Target: STAS domain-containing protein from Desulfosarcina (possibly a single domain of it)

Target sequence: MARNFRVCAKEIDKQSLALKLFGDFDASSACELIHVLTEIVQKYYKVVIDTDGLITINMFGLDVFHPRMNRLNKKRTNIEITGRFSDAFLEA

Starting nanobody, numbered sequentially along the chain: QVQLQESGGGLVQAGGSLRLSCAASGRTSDIFTMGWFRQAPGKEREFVAAISLLLGITNYADSVKGRFTISRDNAKNTVYLQMNSLKPEDTAVYYCAANNYIYGFDDFEYWGQGTQVTVSS

The predicted pose of the binder on its target:
């Protein structure tokens, strides 16, 4: 399941990074995404996460993501989520 | 617009060691994983090792685990492949490769010209 999860990146500028998610989003891939975000919030002030490349999302993935993302939001980095699954990622 | 330049190849006796380097230049802000592939005469190009430049996570082909180590120097936009306990079957042209995945060790987009490694018995 999470074997097909990928995170592509493009640096917009020295302070901003765009991410695009691909594959299936479950508890395993949520852990990987949080790991990625934990590292990149130390280097970038703005991160845009595009969810359009995801195939599926499930509730266990969102349950892992939301509380850990809330901890990350207490840092100075502005994290924006876009794309067709953005509402699910934002709703907690 | 990304250029990858390999160096460090050569001739070595079996059991010996070599260290390969790959320096990235150009628009390096778009690459997030670098790695190595190799191609022996008459064979298909095969994966050797890769490292996520931001996360430091590594991935190795089974045939080189325990003998080869990939590492990075992000300040120099360079990755290294330390090859120990070399065998004649490691003889190949080694290619540096890169992609834009922070997480993902496939679909490599950029490639170097290759450096020859020859292991004599």
């Amino acid at each position: 399941m999470a074997r097909n999860f990928r995170v592509c990146a493009k640096e917009i500028d020295k302070q901003s990074l765009a991410l695009k998610l691909f594959g299936d989003f479950d508890a395993s891939s949520a852990c990987e995404l949080i790991h990625v975000l934990t590292e990149i919030v130390q280097k970038y002030y703005k991160v845009v996460i595009d969810t359009d490349g995801l195939i599926t999302i499930n509730m266990f993935g969102l349950d892992v993501f939301h509380p850990r993302m809330n901890r990350l939001n207490k840092k100075r980095t502005n994290i924006e989520i876009t794309g067709r699954f953005s509402d699910a990622f934002l709703e907690a | 617009q990304v250029q990858l330049q390999e160096s460090g190849g050569g001739l070595v006796q079996a059991g010996g060691s070599l260290r390969l380097s790959c320096a990235a230049s150009g628009r390096t802000s778009d690459i997030f994983t670098m790695g190595w592939f190799r191609q022996a005469p008459g064979k298909e190009r095969e994966f050797v090792a890769a490292i996520s430049l931001l996360l430091g996570i590594t991935n190795y082909a089974d045939s080189v685990k325990g003998r080869f180590t990939i590492s990075r120097d992000n300040a120099k936009n360079t990755v290294y492949l330390q090859m120990n306990s070399l065998k004649p079957e490691d003889t190949a042209v080694y290619y540096c490769a890169a992609n834009n995945y922070i997480y993902g060790f496939d679909d490599f987009e950029y490639w170097g010209q290759g450096t020859q490694v020859t292991v004599s018995s």

All structures and effects on binding below were computed by structure prediction, not measured.

## Variant 1: L54→Q

L54→Q reduced predicted target engagement relative to the starting design. Binder L54, in CDR2, had rested against E39 on a target helix, and with glutamine the complex could not be modelled reliably. Although glutamate is charged, its side chain has a nonpolar stem, which leucine may have covered better than a polar amide could. The starting design remained the incumbent.

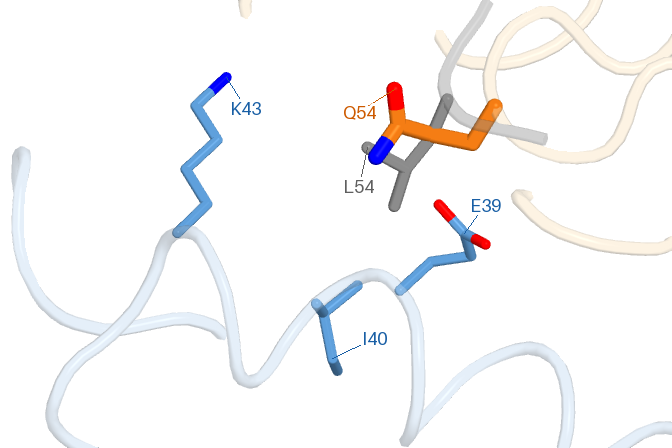
L54→Q near target E39, I40 and K43, with the old side chain in gray, the new one in orange and target residues in blue. The close-ups each come from a single predicted structure, whose polar contacts are dashed; the text follows the consensus of the predictions, so the two can differ.

## Variant 2: I102→Q

In the I102→Q variant, predicted recognition of the target was far poorer. Binder I102, in CDR3, had made a backbone hydrogen bond with target V7, while its side chain lay against target A9 and V36, bridging a strand and a helix. No dependable binding mode emerged with glutamine, probably because this nonpolar spot offered an amide little in exchange for shedding its water. The mutation was dropped.

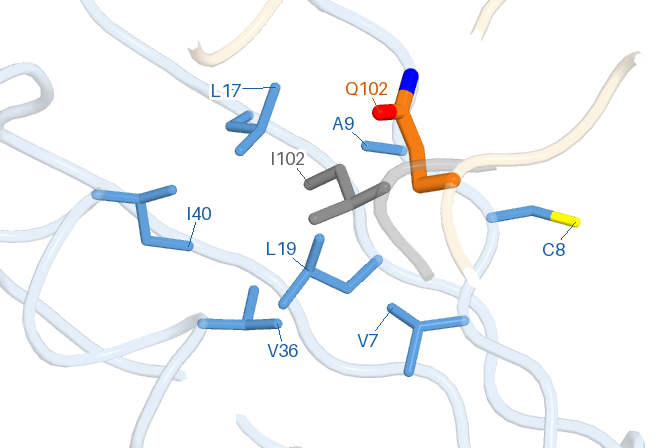
I102→Q among target V7, A9, L17, L19, V36 and I40.

## Variant 3: F32→Y and I102→P

With F32→Y and I102→P on the binder, predicted binding was far down against the incumbent. Binder F32, in CDR1, had contacted target A9, and the variant's placement was too uncertain to assign new contacts. Proline lacks a backbone NH and restricts the chain, so it could have disrupted the pairing with target V7. The added tyrosine hydroxyl may also have mattered. Neither mutation was kept.

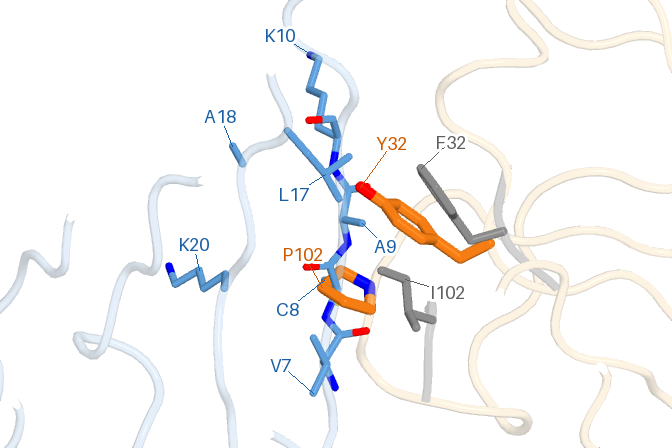
F32→Y and I102→P, laid onto the earlier design's pose near target V7, C8, A9, K10 and L17.

## Variant 4: D30→S and N100→T

The modelled interaction of the D30→S, N100→T variant lost strength against the incumbent. In CDR1, binder D30 had grazed target K10 and E11, whereas serine held no consistent contact. In CDR3, N100 had made a backbone hydrogen bond with target A9, whereas threonine only brushed target K10.

The whole binder shifted. Its F32 left target A9, and its L54 and L55 moved from target E39 and V36 toward I40, K43 and Y44. Weaker pairing with the target strand may have allowed the slide, but neither mutation could be singled out, and both were discarded.

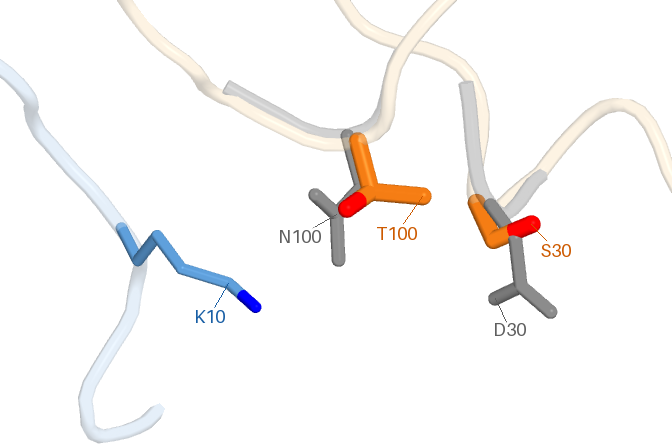
D30→S and N100→T with target K10, the old binder laid onto the new pose.

## Variant 5: Y103→L

Y103→L improved predicted target engagement over the incumbent. Binder Y103, in CDR3, had sat against target F5, V7 and E32. Leucine kept those neighbours and also reached target V36, although the backbone hydrogen bond to V7 was not evident in this model. A compact aliphatic side chain probably fitted between strand and helix better than a long, flat ring. This variant became the incumbent.

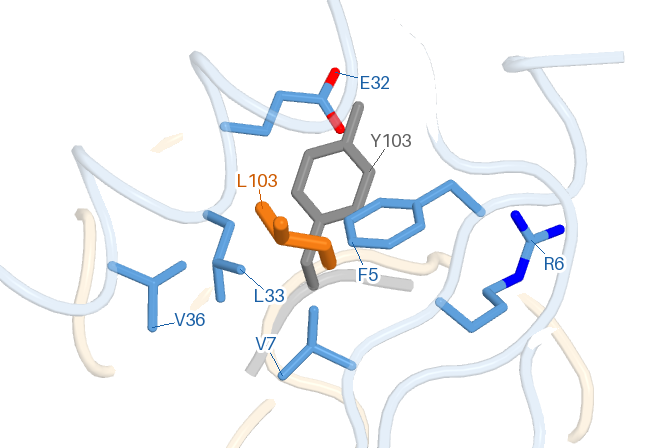
Y103→L beside target F5, V7, E32, L33 and V36.

## Variant 6: G104→K

In the G104→K variant, recognition of the target was predicted to be far poorer. Binder G104 had only skimmed target R6, and the lysine variant could not be placed with any certainty. Lysine may have brought a repelling positive charge close to the arginine, or CDR3 may have needed glycine's small size and backbone freedom. Glycine stayed.

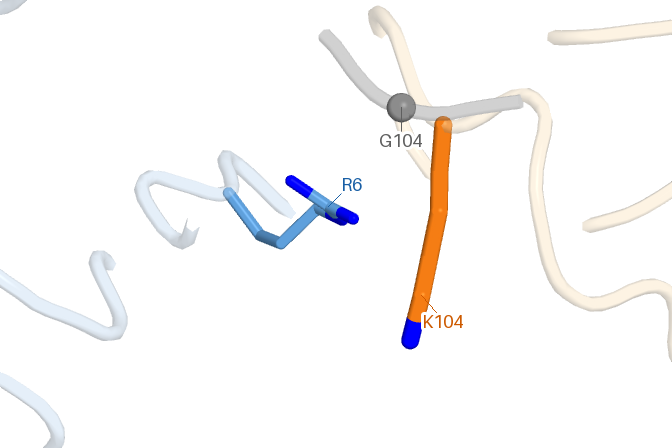
G104→K next to target R6, laid onto the earlier design's pose.

## Variant 7: I102→N

I102→N on the binder sent predicted binding far below the incumbent's. As with glutamine, no trustworthy complex was obtained. Asparagine is close to isoleucine in size, so the result suggested that the spot beside target A9 and V36 needed nonpolar character as well as bulk. Isoleucine was retained.

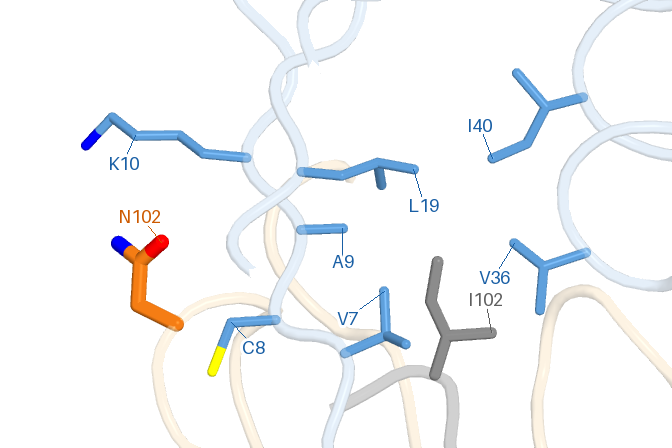
I102→N, laid onto the earlier design's pose among target V7, A9, L19, V36 and I40.

## Variant 8: D106→G

The interaction made by the D106→G variant gained predicted strength over the incumbent. Binder D106, in CDR3, had formed a salt bridge with target R6. Glycine made no lasting contact, but binder N100 gained a hydrogen bond to the backbone of target A9. Exposed salt bridges often contribute little because water competes for both charges, and a more flexible loop may have settled better along the strand. The mutation was carried forward.

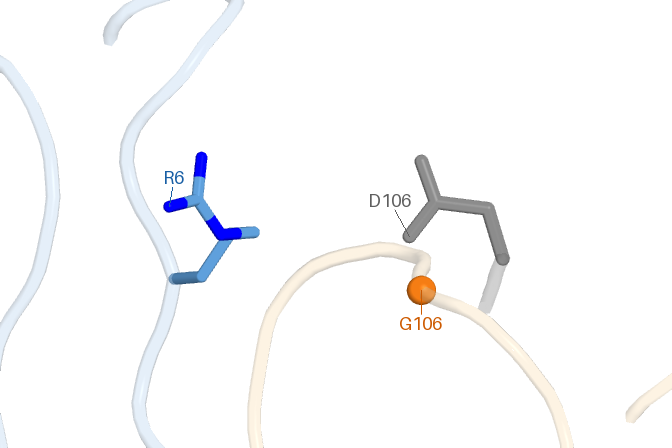
D106→G near target R6.

## Variant 9: F32→W

Predicted target engagement improved with F32→W. In the incumbent, binder F32 lay against target A9 and L17, and tryptophan kept both partners, probably covering that nonpolar patch more fully with its larger ring. Elsewhere, binder L54 took over the contact with target V36 from L55, and binder I102 closed onto target V7. The recently gained hydrogen bond from binder N100 disappeared. This variant became the incumbent.

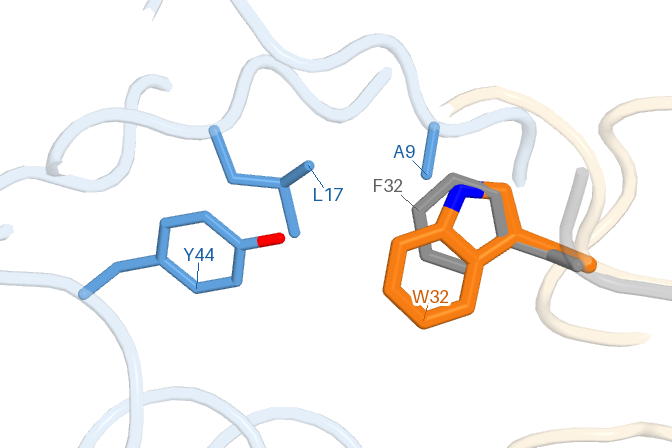
F32→W with target A9, L17 and Y44.

## Variant 10: Y101→F

In the Y101→F variant, predicted recognition of the target was intact. Both rings at this CDR3 position lay against target R6 and C8, so the tyrosine hydroxyl appeared to contribute little. The incumbent was unchanged.

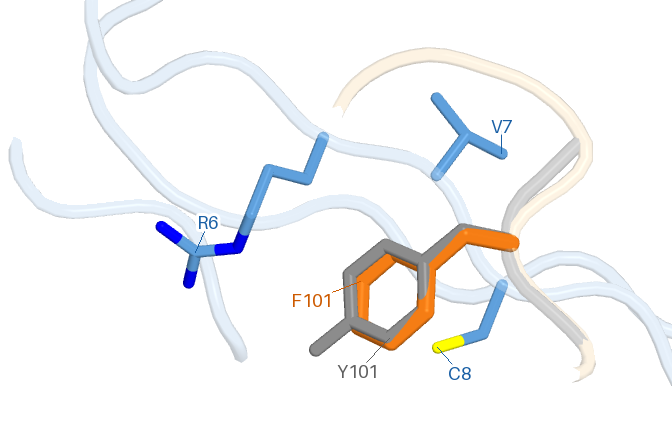
Y101→F alongside target R6, V7 and C8.

## Variant 11: L55→G and F105→I

With L55→G and F105→I on the binder, computed binding was down against the incumbent. Binder L55, in CDR2, had leaned on target H35, whereas glycine only grazed target E39. At CDR3 position 105, both side chains made marginal contact with target R6. Binder L54 also lost target V36, and binder N100 lost target C8. Removing a side chain may have loosened CDR2 from the helix, but the mutations were not tested separately. Neither was kept.

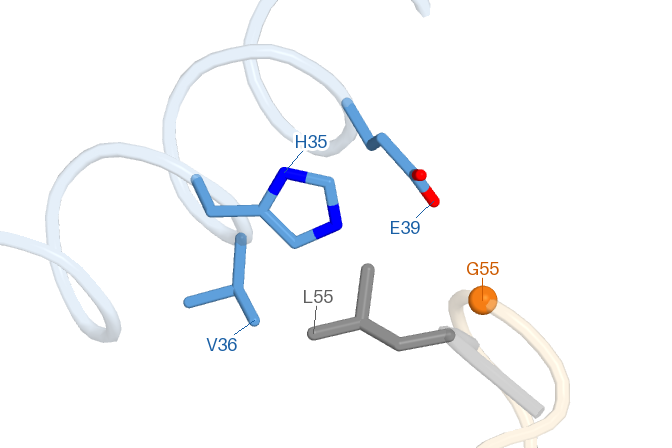
L55→G near target H35, V36 and E39.

## Variant 12: L55→Q and N100→Q

The modelled interaction of the L55→Q, N100→Q variant kept about the strength of the incumbent. Binder Q55 traded leucine's contact with target H35 for light touches on target H35, V36 and E39. Binder Q100 preserved both the contact with target C8 and the backbone pairing with target A9, to whose backbone binder W32 gained a hydrogen bond. Position 55 thus seemed able to accept a polar side chain, at least in this combination. The incumbent stayed.

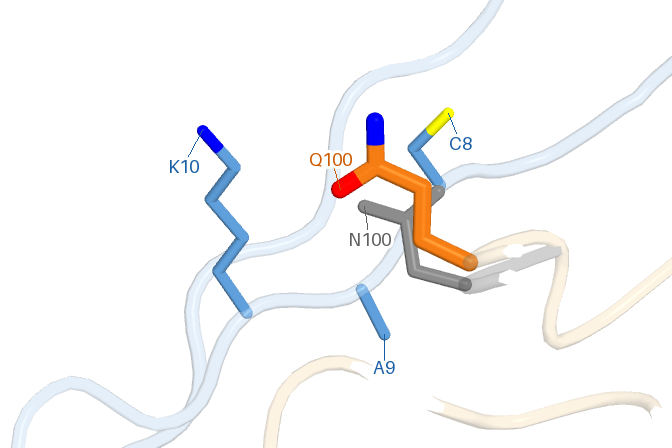
N100→Q beside target C8, A9 and K10.

## Variant 13: L103→Y and G104→S

Together, L103→Y and G104→S sharply reduced predicted target engagement. The restored binder tyrosine hydrogen-bonded to target E32 and still contacted E32 and V36, but lost the packing and backbone pairing that leucine had with target V7. Binder S104 pressed against target R6, where glycine had merely brushed target F5.

Binder I102 also lost its packing against target V7, and binder D30 lost a hydrogen bond to the backbone of target E11. New contacts from binder W32, L54 and L55 evidently did not compensate. The result agreed with the earlier preferences for leucine and glycine, without showing which mutation cost more. Both were dropped.

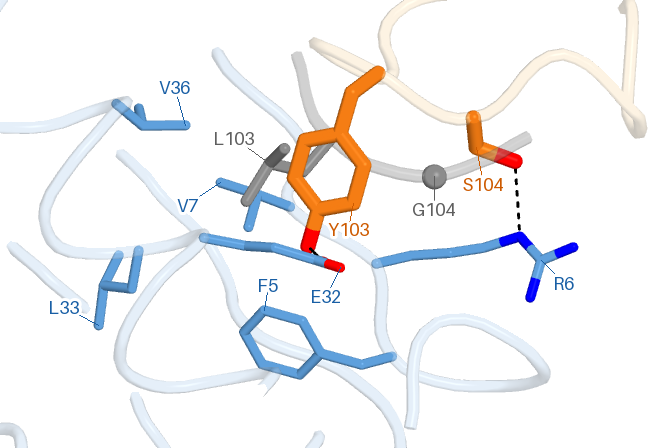
L103→Y and G104→S with target F5, R6, V7, E32 and V36.

## Variant 14: Y101→I and F105→M

In the Y101→I, F105→M variant, predicted recognition of the target was better. Binder Y101 had lain against target R6 and C8, whereas isoleucine only skimmed target R6, V7 and C8. Methionine, like phenylalanine before it, stayed at the fringe of target R6. Binder L103 gained a contact with target M1, but the contacts did not clearly explain the improvement. Both mutations entered the incumbent.

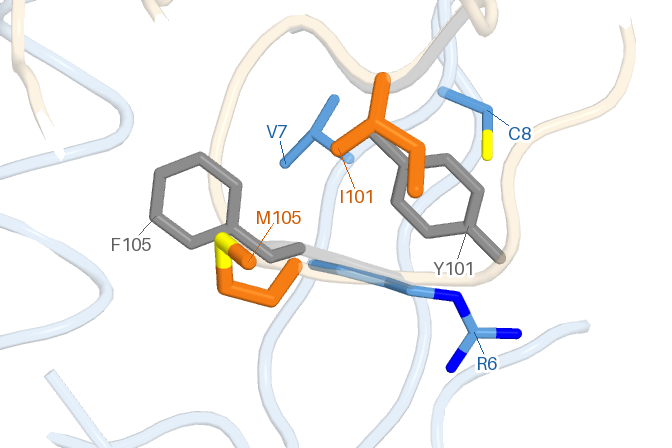
Y101→I and F105→M near target R6, V7 and C8.

## Variant 15: D30→N

D30→N on the binder left predicted binding about level with the incumbent. Aspartate and asparagine each lay against target K10 and hydrogen-bonded to the backbone of target E11. The negative charge therefore seemed dispensable despite the nearby lysine. The incumbent kept D30.

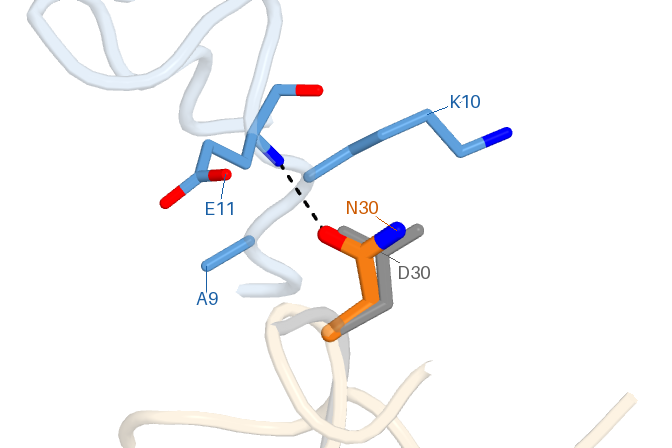
D30→N beside target A9, K10 and E11.

## Variant 16: L103→V

The interaction made by the L103→V variant lost predicted strength against the incumbent. Valine kept the backbone pairing with target V7 and the contacts with target F5, V7 and E32, but no longer reached target M1 or V36. Binder I102 lost its packing against target V7 and binder N100 lost target C8, while N100 gained a hydrogen bond to target A9 and binder W32 met target Y44. Valine was probably too short to fill the site, and leucine stayed.

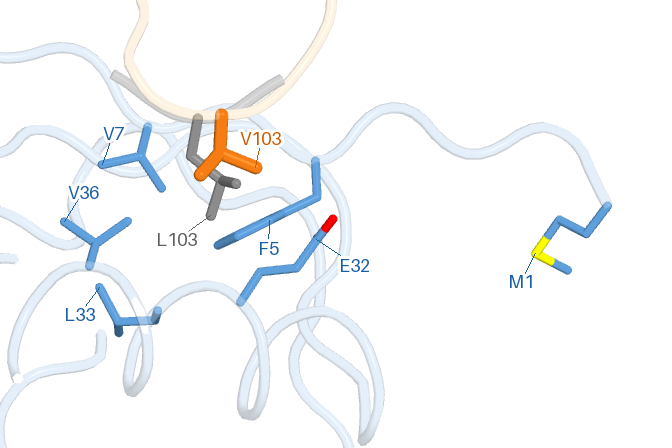
L103→V among target M1, F5, V7, E32 and V36.

## Resulting design

The best design came from variant 14 and carried F32→W, Y101→I, Y103→L, F105→M and D106→G. Its interface was modelled with confidence, and its predicted binding was far better than the starting design's.

Final sequence: QVQLQESGGGLVQAGGSLRLSCAASGRTSDIWTMGWFRQAPGKEREFVAAISLLLGITNYADSVKGRFTISRDNAKNTVYLQMNSLKPEDTAVYYCAANNIILGMGDFEYWGQGTQVTVSS

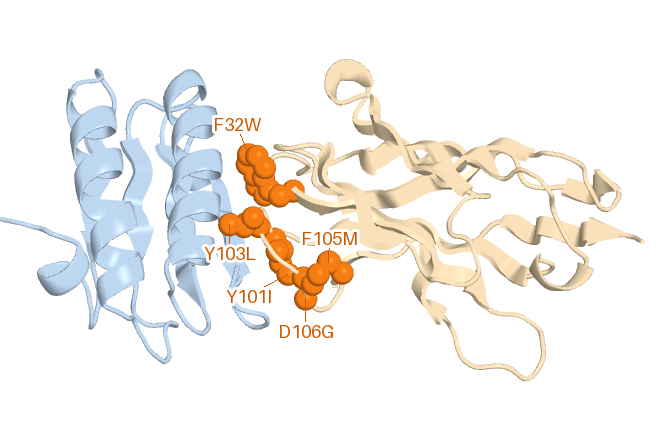
The whole final complex, with the target in pale blue, the binder in pale orange and side chains that differ from the start as orange spheres.

## What this target wants from a binder

The predictions favored a CDR3 whose backbone paired with the target strand, through binder N100 at target A9 and binder I102 and L103 at target V7. Positions 102 and 103 also needed aliphatic side chains long enough to reach target V36 on the helix. Around this core, the models preferred a large aromatic at binder 32, over target A9 and L17, and leucine at binder 54, against target V36, E39 and I40.

The edges appeared more permissive. Binder 30 accepted asparagine, 55 and 100 jointly accepted glutamine, and 101 did not need a ring. The salt bridge to target R6 was better traded for glycine at binder 106.

The predictions argued against polar amides at binder 54 or 102, valine or tyrosine at 103, and lysine in place of G104. Proline at 102, serine at 104, threonine at 100 and glycine at 55 were also suspect, though each was tested only alongside another mutation.